# Side-chain changes in a minibinder against a Streptomyces ESAT-6-like protein

Target ESAT-6-like protein: MSDIDRGAKLEKLQKLYEAFQKKETEVRDLIHLLDGQANDSHGFWKGPGADRFRDEWREFKPQMNRLADSLGDAHKSAKNSHDRIEQATAR

Starting 88-residue minibinder: HLSGREIAEKVLEILAKEDGLIVHFKKDKNGNRWIAETLEDDKSLYVFIRIDKKGKSKVEIIEMSSNEELSDEEIEKIIEEIEKKEEQ

Here is the predicted structure of the unmutated complex.
Amino acid sequence: MSDIDRGAKLEKLQKLYEAFQKKETEVRDLIHLLDGQANDSHGFWKGPGADRFRDEWREFKPQMNRLADSLGDAHKSAKNSHDRIEQATAR
Amino acid sequence: HLSGREIAEKVLEILAKEDGLIVHFKKDKNGNRWIAETLEDDKSLYVFIRIDKKGKSKVEIIEMSSNEELSDEEIEKIIEEIEKKEEQ
Repeated sequence: MSDIDRGAKLEKLQKLYEAFQKKETEVRDLIHLLDGQANDSHGFWKGPGADRFRDEWREFKPQMNRLADSLGDAHKSAKNSHDRIEQATAR
Repeated sequence: HLSGREIAEKVLEILAKEDGLIVHFKKDKNGNRWIAETLEDDKSLYVFIRIDKKGKSKVEIIEMSSNEELSDEEIEKIIEEIEKKEEQ
């Protein structure tokens, strides 16, 4: 692998793991916001529609957390691949 | 008719696309869920994430020969290939 080809591959991997970390943060921020709104809504939002939203959020939240965890795992894996390629091409 | 999980997947797909990350969701025959991800402006690397029934994930990074978005059929074929290798 030439120095130019190695640099291009490392740059692509870096873009990937940065995107995964950014997206994980955004998803966790969204979960935090929605969880707070769902918990606070008990004080002012009542009725079948409110009950349905809170019930669906209870199912939705753990699925969103799993997706966020997967983005974190993708970040770590892409970063590890980046680091291995960088090390393997060192003299 | 969408489940809470299907809604969560749609939300993630939309949010990811806004930042140039393409995301595909699949299920395999064993009940595992899969996420296939790439950059919209450079699809030469795809990340496949398998989430098993216990919620544990495993990640595979695959180098593509082209810069074209994978079809659903191509993604399913790659998933089958990954699963065959791991059955060893």

The site spans two helical stretches of the target, K9 to L30 and E59 to S81, where nonpolar residues such as L16, F20, M64 and L67 lie among charged and polar ones. The binder meets it with its first helix, four strands and a loop. All structures and binding outcomes here come from prediction rather than measurement. Residues below belong to the binder unless assigned to the target.

## 1. V47I

When V47I is introduced into the starting design, predicted binding is essentially unchanged. This strand 3 residue shifts from target F20 to target L16, while I49 replaces L21 against target F20. The extra methyl group seems merely to redistribute packing, and the start remains the running best.

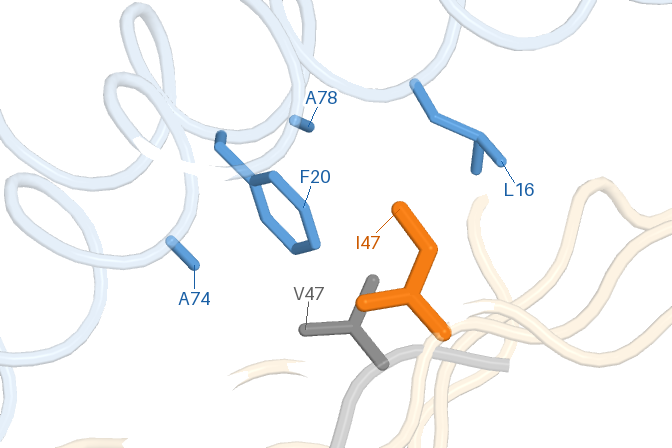
V47I with target L16, F20, A74 and A78, showing the old side chain in gray, the new in orange and target residues in blue. These views use one predicted model apiece and draw its polar contacts as dashes; the discussion ignores those that don't recur across predictions.

## 2. V59I

As a result of V59I, predicted affinity is neither gained nor lost. On strand 4, isoleucine keeps valine's contacts with target A74 and S77 but gives up target D73. Valine stays.

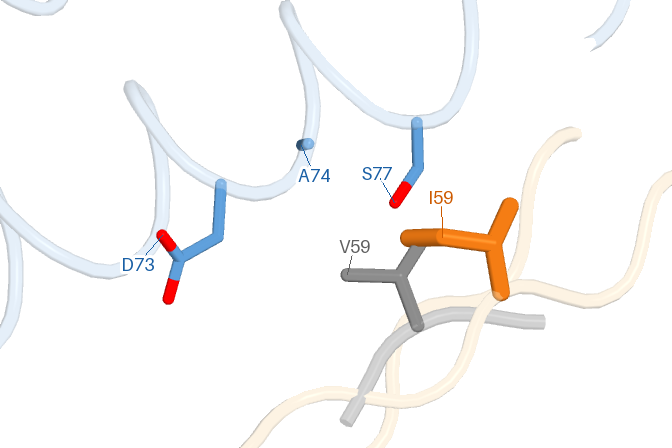
V59I beside target D73, A74 and S77.

## 3. R5W

The R5W mutant is expected to bind more avidly than the running best. In helix 1, arginine hydrogen-bonds to target Q63 but lies near the like charge of target R66. Tryptophan forfeits the bond and rests against both residues, plausibly replacing repulsion with broad aromatic packing. R5W is carried forward.

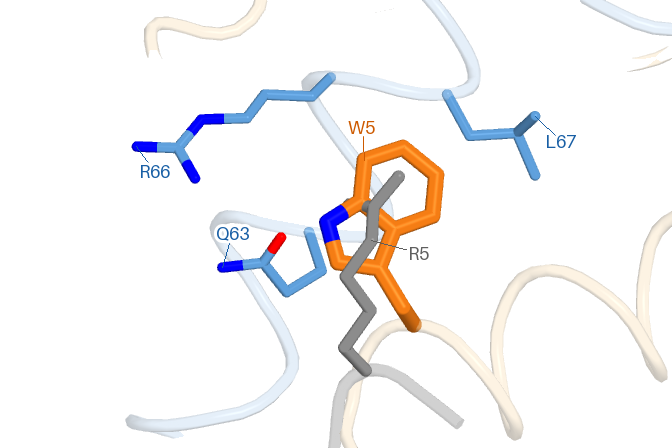
R5W with target Q63, R66 and L67.

## 4. E37G

The E37G variant, built from the running best, is predicted to be much the stronger binder. Glutamate on strand 2 lies against target F20, which glycine hardly reaches. L21 now meets that ring, V47 gains target L16, and W5 gains target L67. Removing a carboxylate from a nonpolar patch probably spares the cost of burying charge and lets its neighbours settle. E37G is kept.

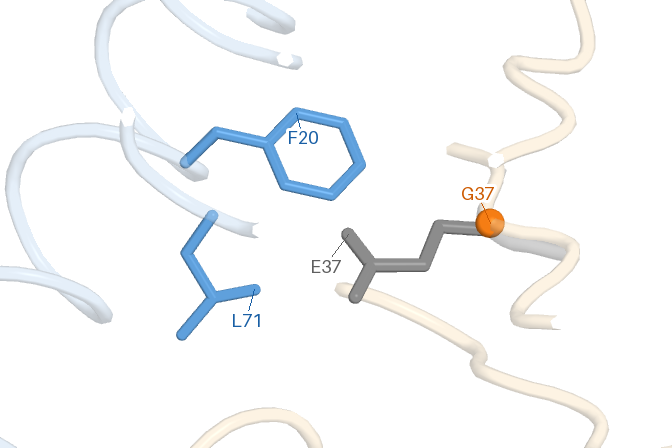
E37G facing target F20 and L71.

## 5. I51S

Predicted affinity for the I51S variant falls steeply. Isoleucine on strand 3 packs against target R66 and S70, whereas serine only grazes them. New contacts at A8 and I49 apparently cannot replace this nonpolar bulk, and isoleucine is retained.

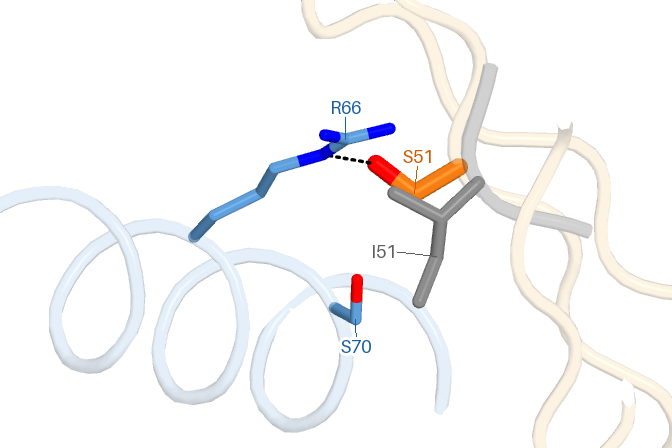
I51S with target R66 and S70.

## 6. G4N/I7K

When G4N/I7K enters the running best, modelled binding improves. Where glycine made little contact, N4 hydrogen-bonds to the backbone of target E59 and lies against target F60 and Q63. K7 preserves isoleucine's contact with target F60, and further along helix 1, V11 gains target M64. The new bond may help, but neither change is tested alone. Both are carried forward.

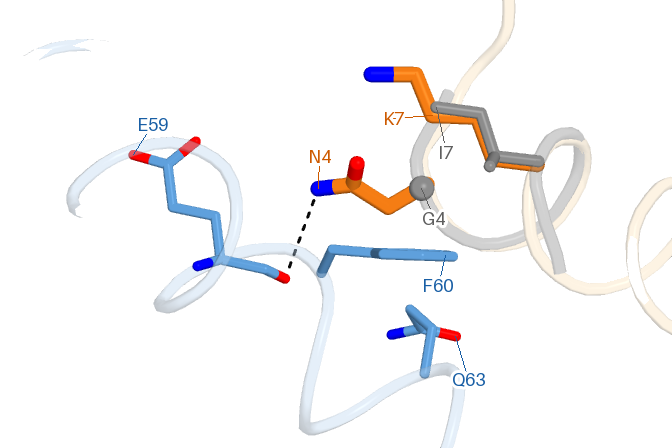
G4N/I7K near target E59, F60 and Q63.

## 7. L15V

As a result of L15V, much predicted affinity is lost. Either residue at this helix 1 position makes a backbone hydrogen bond to target K23, although the variant loses N4's bond to target E59. The local contacts do not explain so large a drop; valine's lower helix propensity may contribute. Leucine stays.

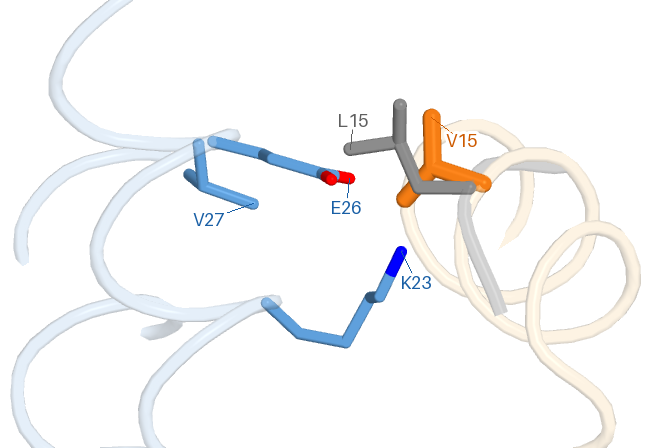
L15V beside target K23, E26 and V27.

## 8. L12P

The L12P mutant is expected to bind far less avidly than the running best. Leucine bridges both target stretches, touching target K23, L67 and L71, of which proline keeps only L67. Lacking a backbone amide hydrogen, proline probably also distorts helix 1, consistent with contacts lost at N4 and W5. The change is discarded.

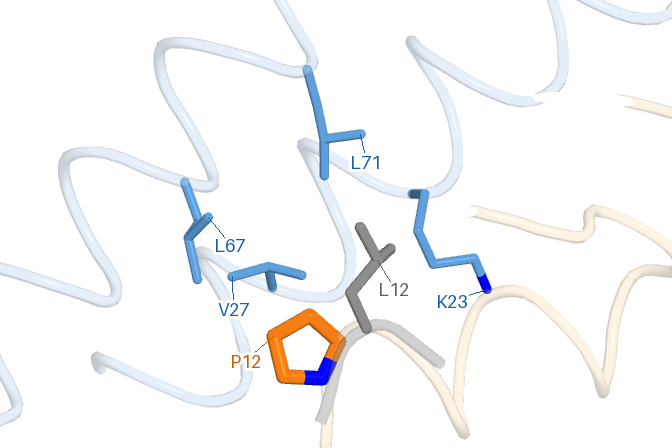
L12P with target K23, V27, L67 and L71.

## 9. E63H

Built from the running best, the E63H variant is predicted to be neither stronger nor weaker. On strand 4, a salt bridge to target K9 gives way to packing against the same lysine, suggesting that this charge pair is dispensable. Glutamate remains.

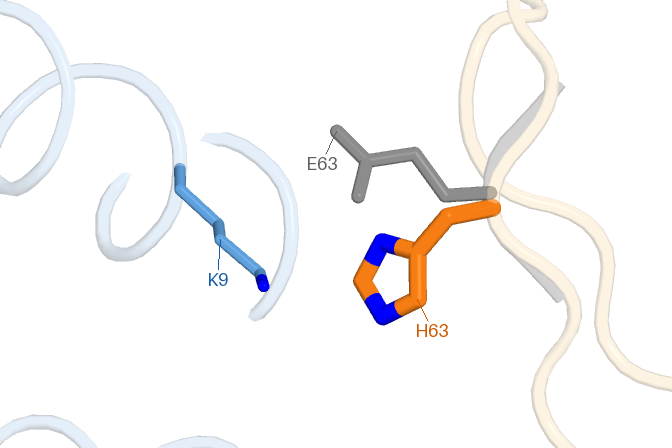
E63H next to target K9.

## 10. R33E

Predicted affinity for the R33E variant stays about the same. Arginine on strand 2 has no persistent target partner, and glutamate only brushes target R66, to which D52 gains a backbone hydrogen bond. The position seems too peripheral for charge reversal to matter, and the change is not kept.

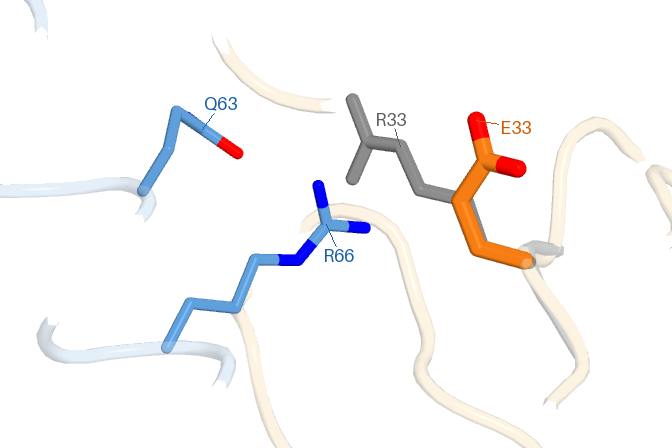
R33E near target Q63 and R66.

## 11. L15F/L45F

When L15F/L45F is introduced, computed binding is essentially unchanged. F15 exchanges a backbone hydrogen bond for packing against target K23, E26, V27 and L30. On strand 3, F45 adds target K9 to its contacts with target K12 and L13, while S44 loses its bond to target K12. The two changes could be individually neutral or could offset each other; neither is adopted.

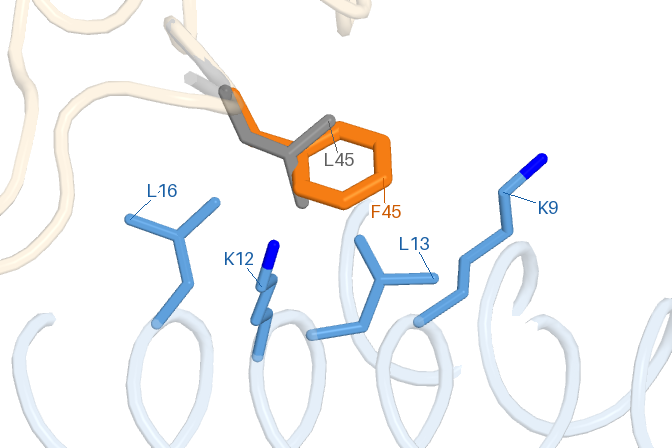
L45F with target K9, K12, L13 and L16.

## 12. N4L/W5Y

With N4L/W5Y, a large loss of affinity is predicted. L4 retains target F60 but loses target Q63 and the hydrogen bond to target E59. Y5 keeps target Q63 and L67 but loses target R66. Contacts at K7 and V11 also disappear, suggesting that helix 1 sits differently. The cost cannot be assigned to either change alone, and both are dropped.

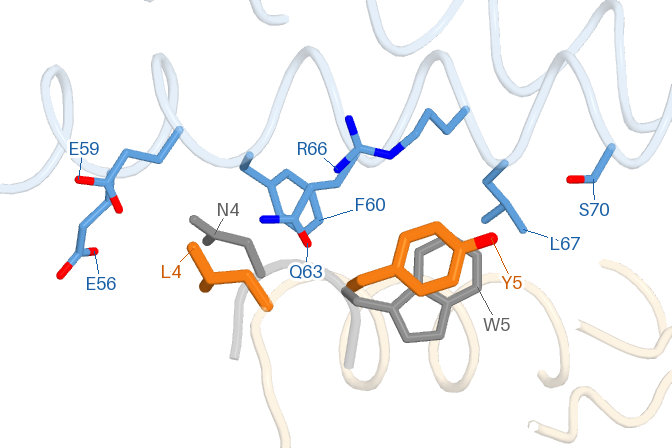
N4L/W5Y among target E56, E59, F60, Q63, R66, L67 and S70.

## 13. I35W

The I35W mutant is predicted to bind much less avidly than the running best. Isoleucine on strand 2 scarcely reaches target L67, while tryptophan presses against target L67, S70 and L71. However, N4, V11 and I51 each lose an interaction, so the large ring may wedge the surfaces apart. Isoleucine stays.

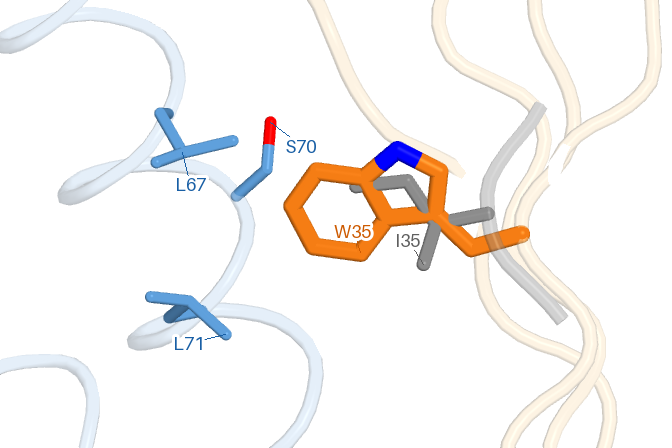
I35W facing target L67, S70 and L71.

## 14. D42E

The D42E variant is modelled as neither a stronger nor a weaker binder than the running best. Both acids at this loop position lie against target K12 and form a salt bridge with it, so the extra methylene appears immaterial. Aspartate is retained.

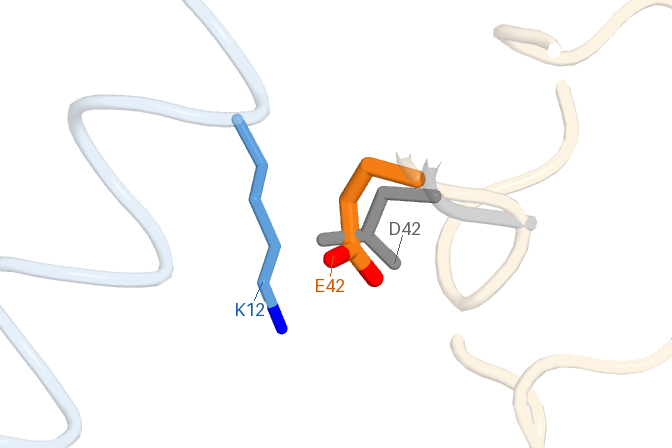
D42E beside target K12.

## 15. S57V

Predicted affinity for the S57V variant holds roughly level. Serine on strand 4 touches target S70 and hydrogen-bonds to target D73; valine packs against both and target A74. This may balance the lost bond and the contacts shed by W5, I51 and V59. Serine remains.

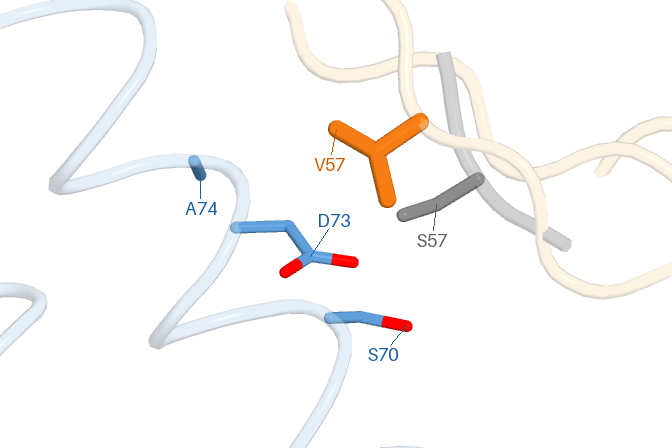
S57V with target S70, D73 and A74.

## 16. L45I

Introducing L45I leaves predicted binding much as it was. Isoleucine keeps leucine's contacts with target K12 and L13 and adds target L16. This strand 3 position seems to accept either branching pattern, and the running best is unchanged.

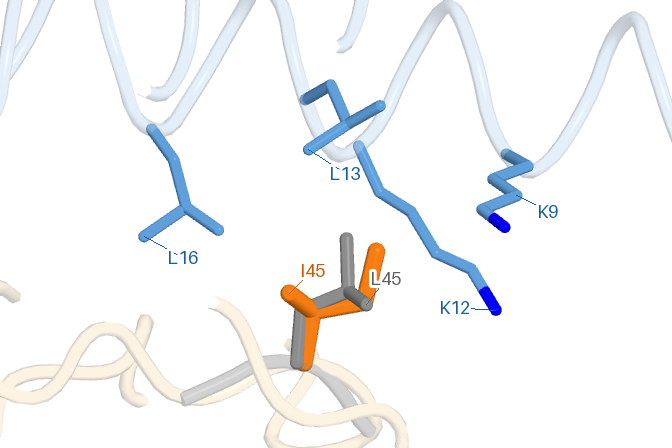
L45I near target K9, K12, L13 and L16.

## 17. W5F

As a result of W5F, predicted affinity is lost. Phenylalanine touches the same target residues, Q63, R66 and L67, but N4 loses its hydrogen bond and A8 moves from target L67 to target M64. The smaller ring may seat helix 1 less well. Tryptophan stays.

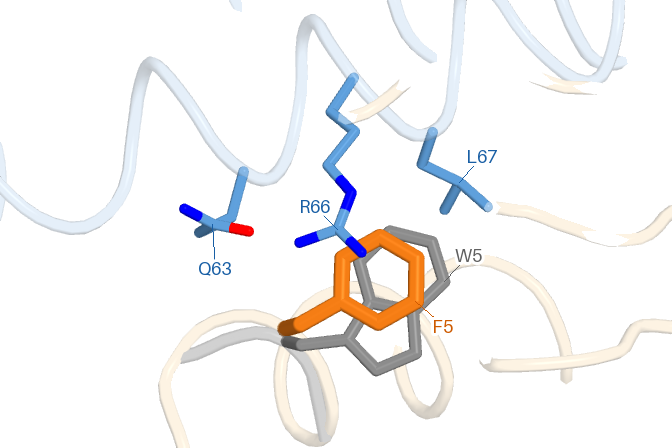
W5F with target Q63, R66 and L67.

## 18. V11M

The V11M mutant is expected to bind less avidly than the running best. Methionine keeps target M64 and extends to target V27 and L30, while A8 loses target L67. The longer, more flexible chain may nudge helix 1 or cost more to immobilize. Valine is retained.

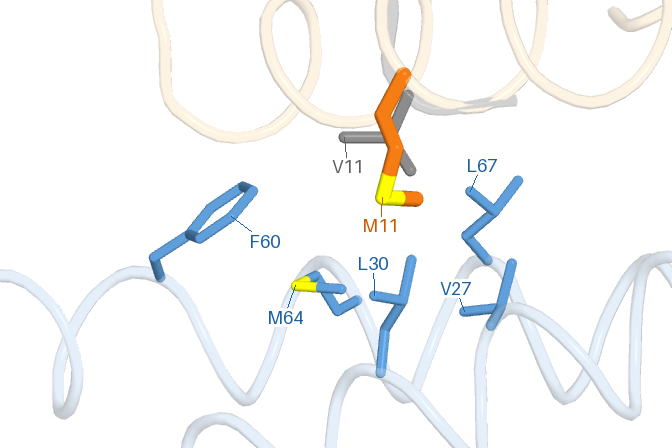
V11M among target V27, L30, F60, M64 and L67.

## The best design and what the target favors

The best design overall combines G4N/R5W/I7K/E37G. It is predicted to bind far more strongly than the start, with a confidently modelled interface.

Its sequence is: HLSNWEKAEKVLEILAKEDGLIVHFKKDKNGNRWIAGTLEDDKSLYVFIRIDKKGKSKVEIIEMSSNEELSDEEIEKIIEEIEKKEEQ

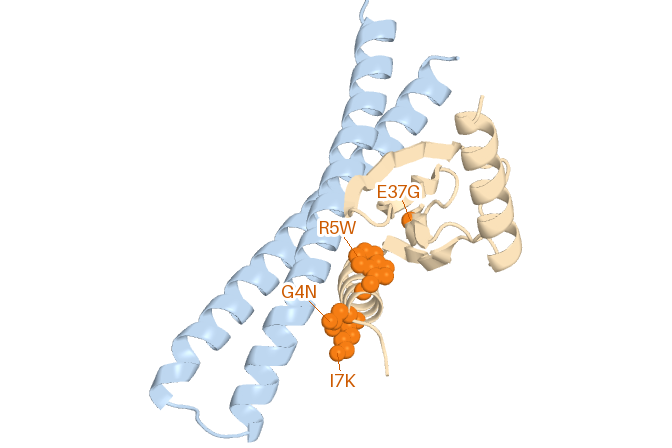
The final complex, with the target pale blue, the binder pale orange and side chains that differ from the start as orange spheres.

Along helix 1, the predictions favor tryptophan at position 5 against target Q63, R66 and L67, the N4 and K7 pair beside target F60, a compact valine at 11, and leucines at 12 and 15. On the strands, they favor glycine over glutamate at 37, with nonpolar L21 and V47 covering target F20, and isoleucine at 51 against target R66 and S70. D19, D42 and E63 pair with target lysines, although histidine serves about as well at 63. Positions 33, 42, 45, 47, 57 and 59 also tolerate the changes tried.

The same predictions argue against arginine at 5, proline at 12, valine at 15 and a small polar residue at 51. They also disfavor methionine at 11 and tryptophan at 35, where a larger side chain touches more of the target but costs contacts elsewhere.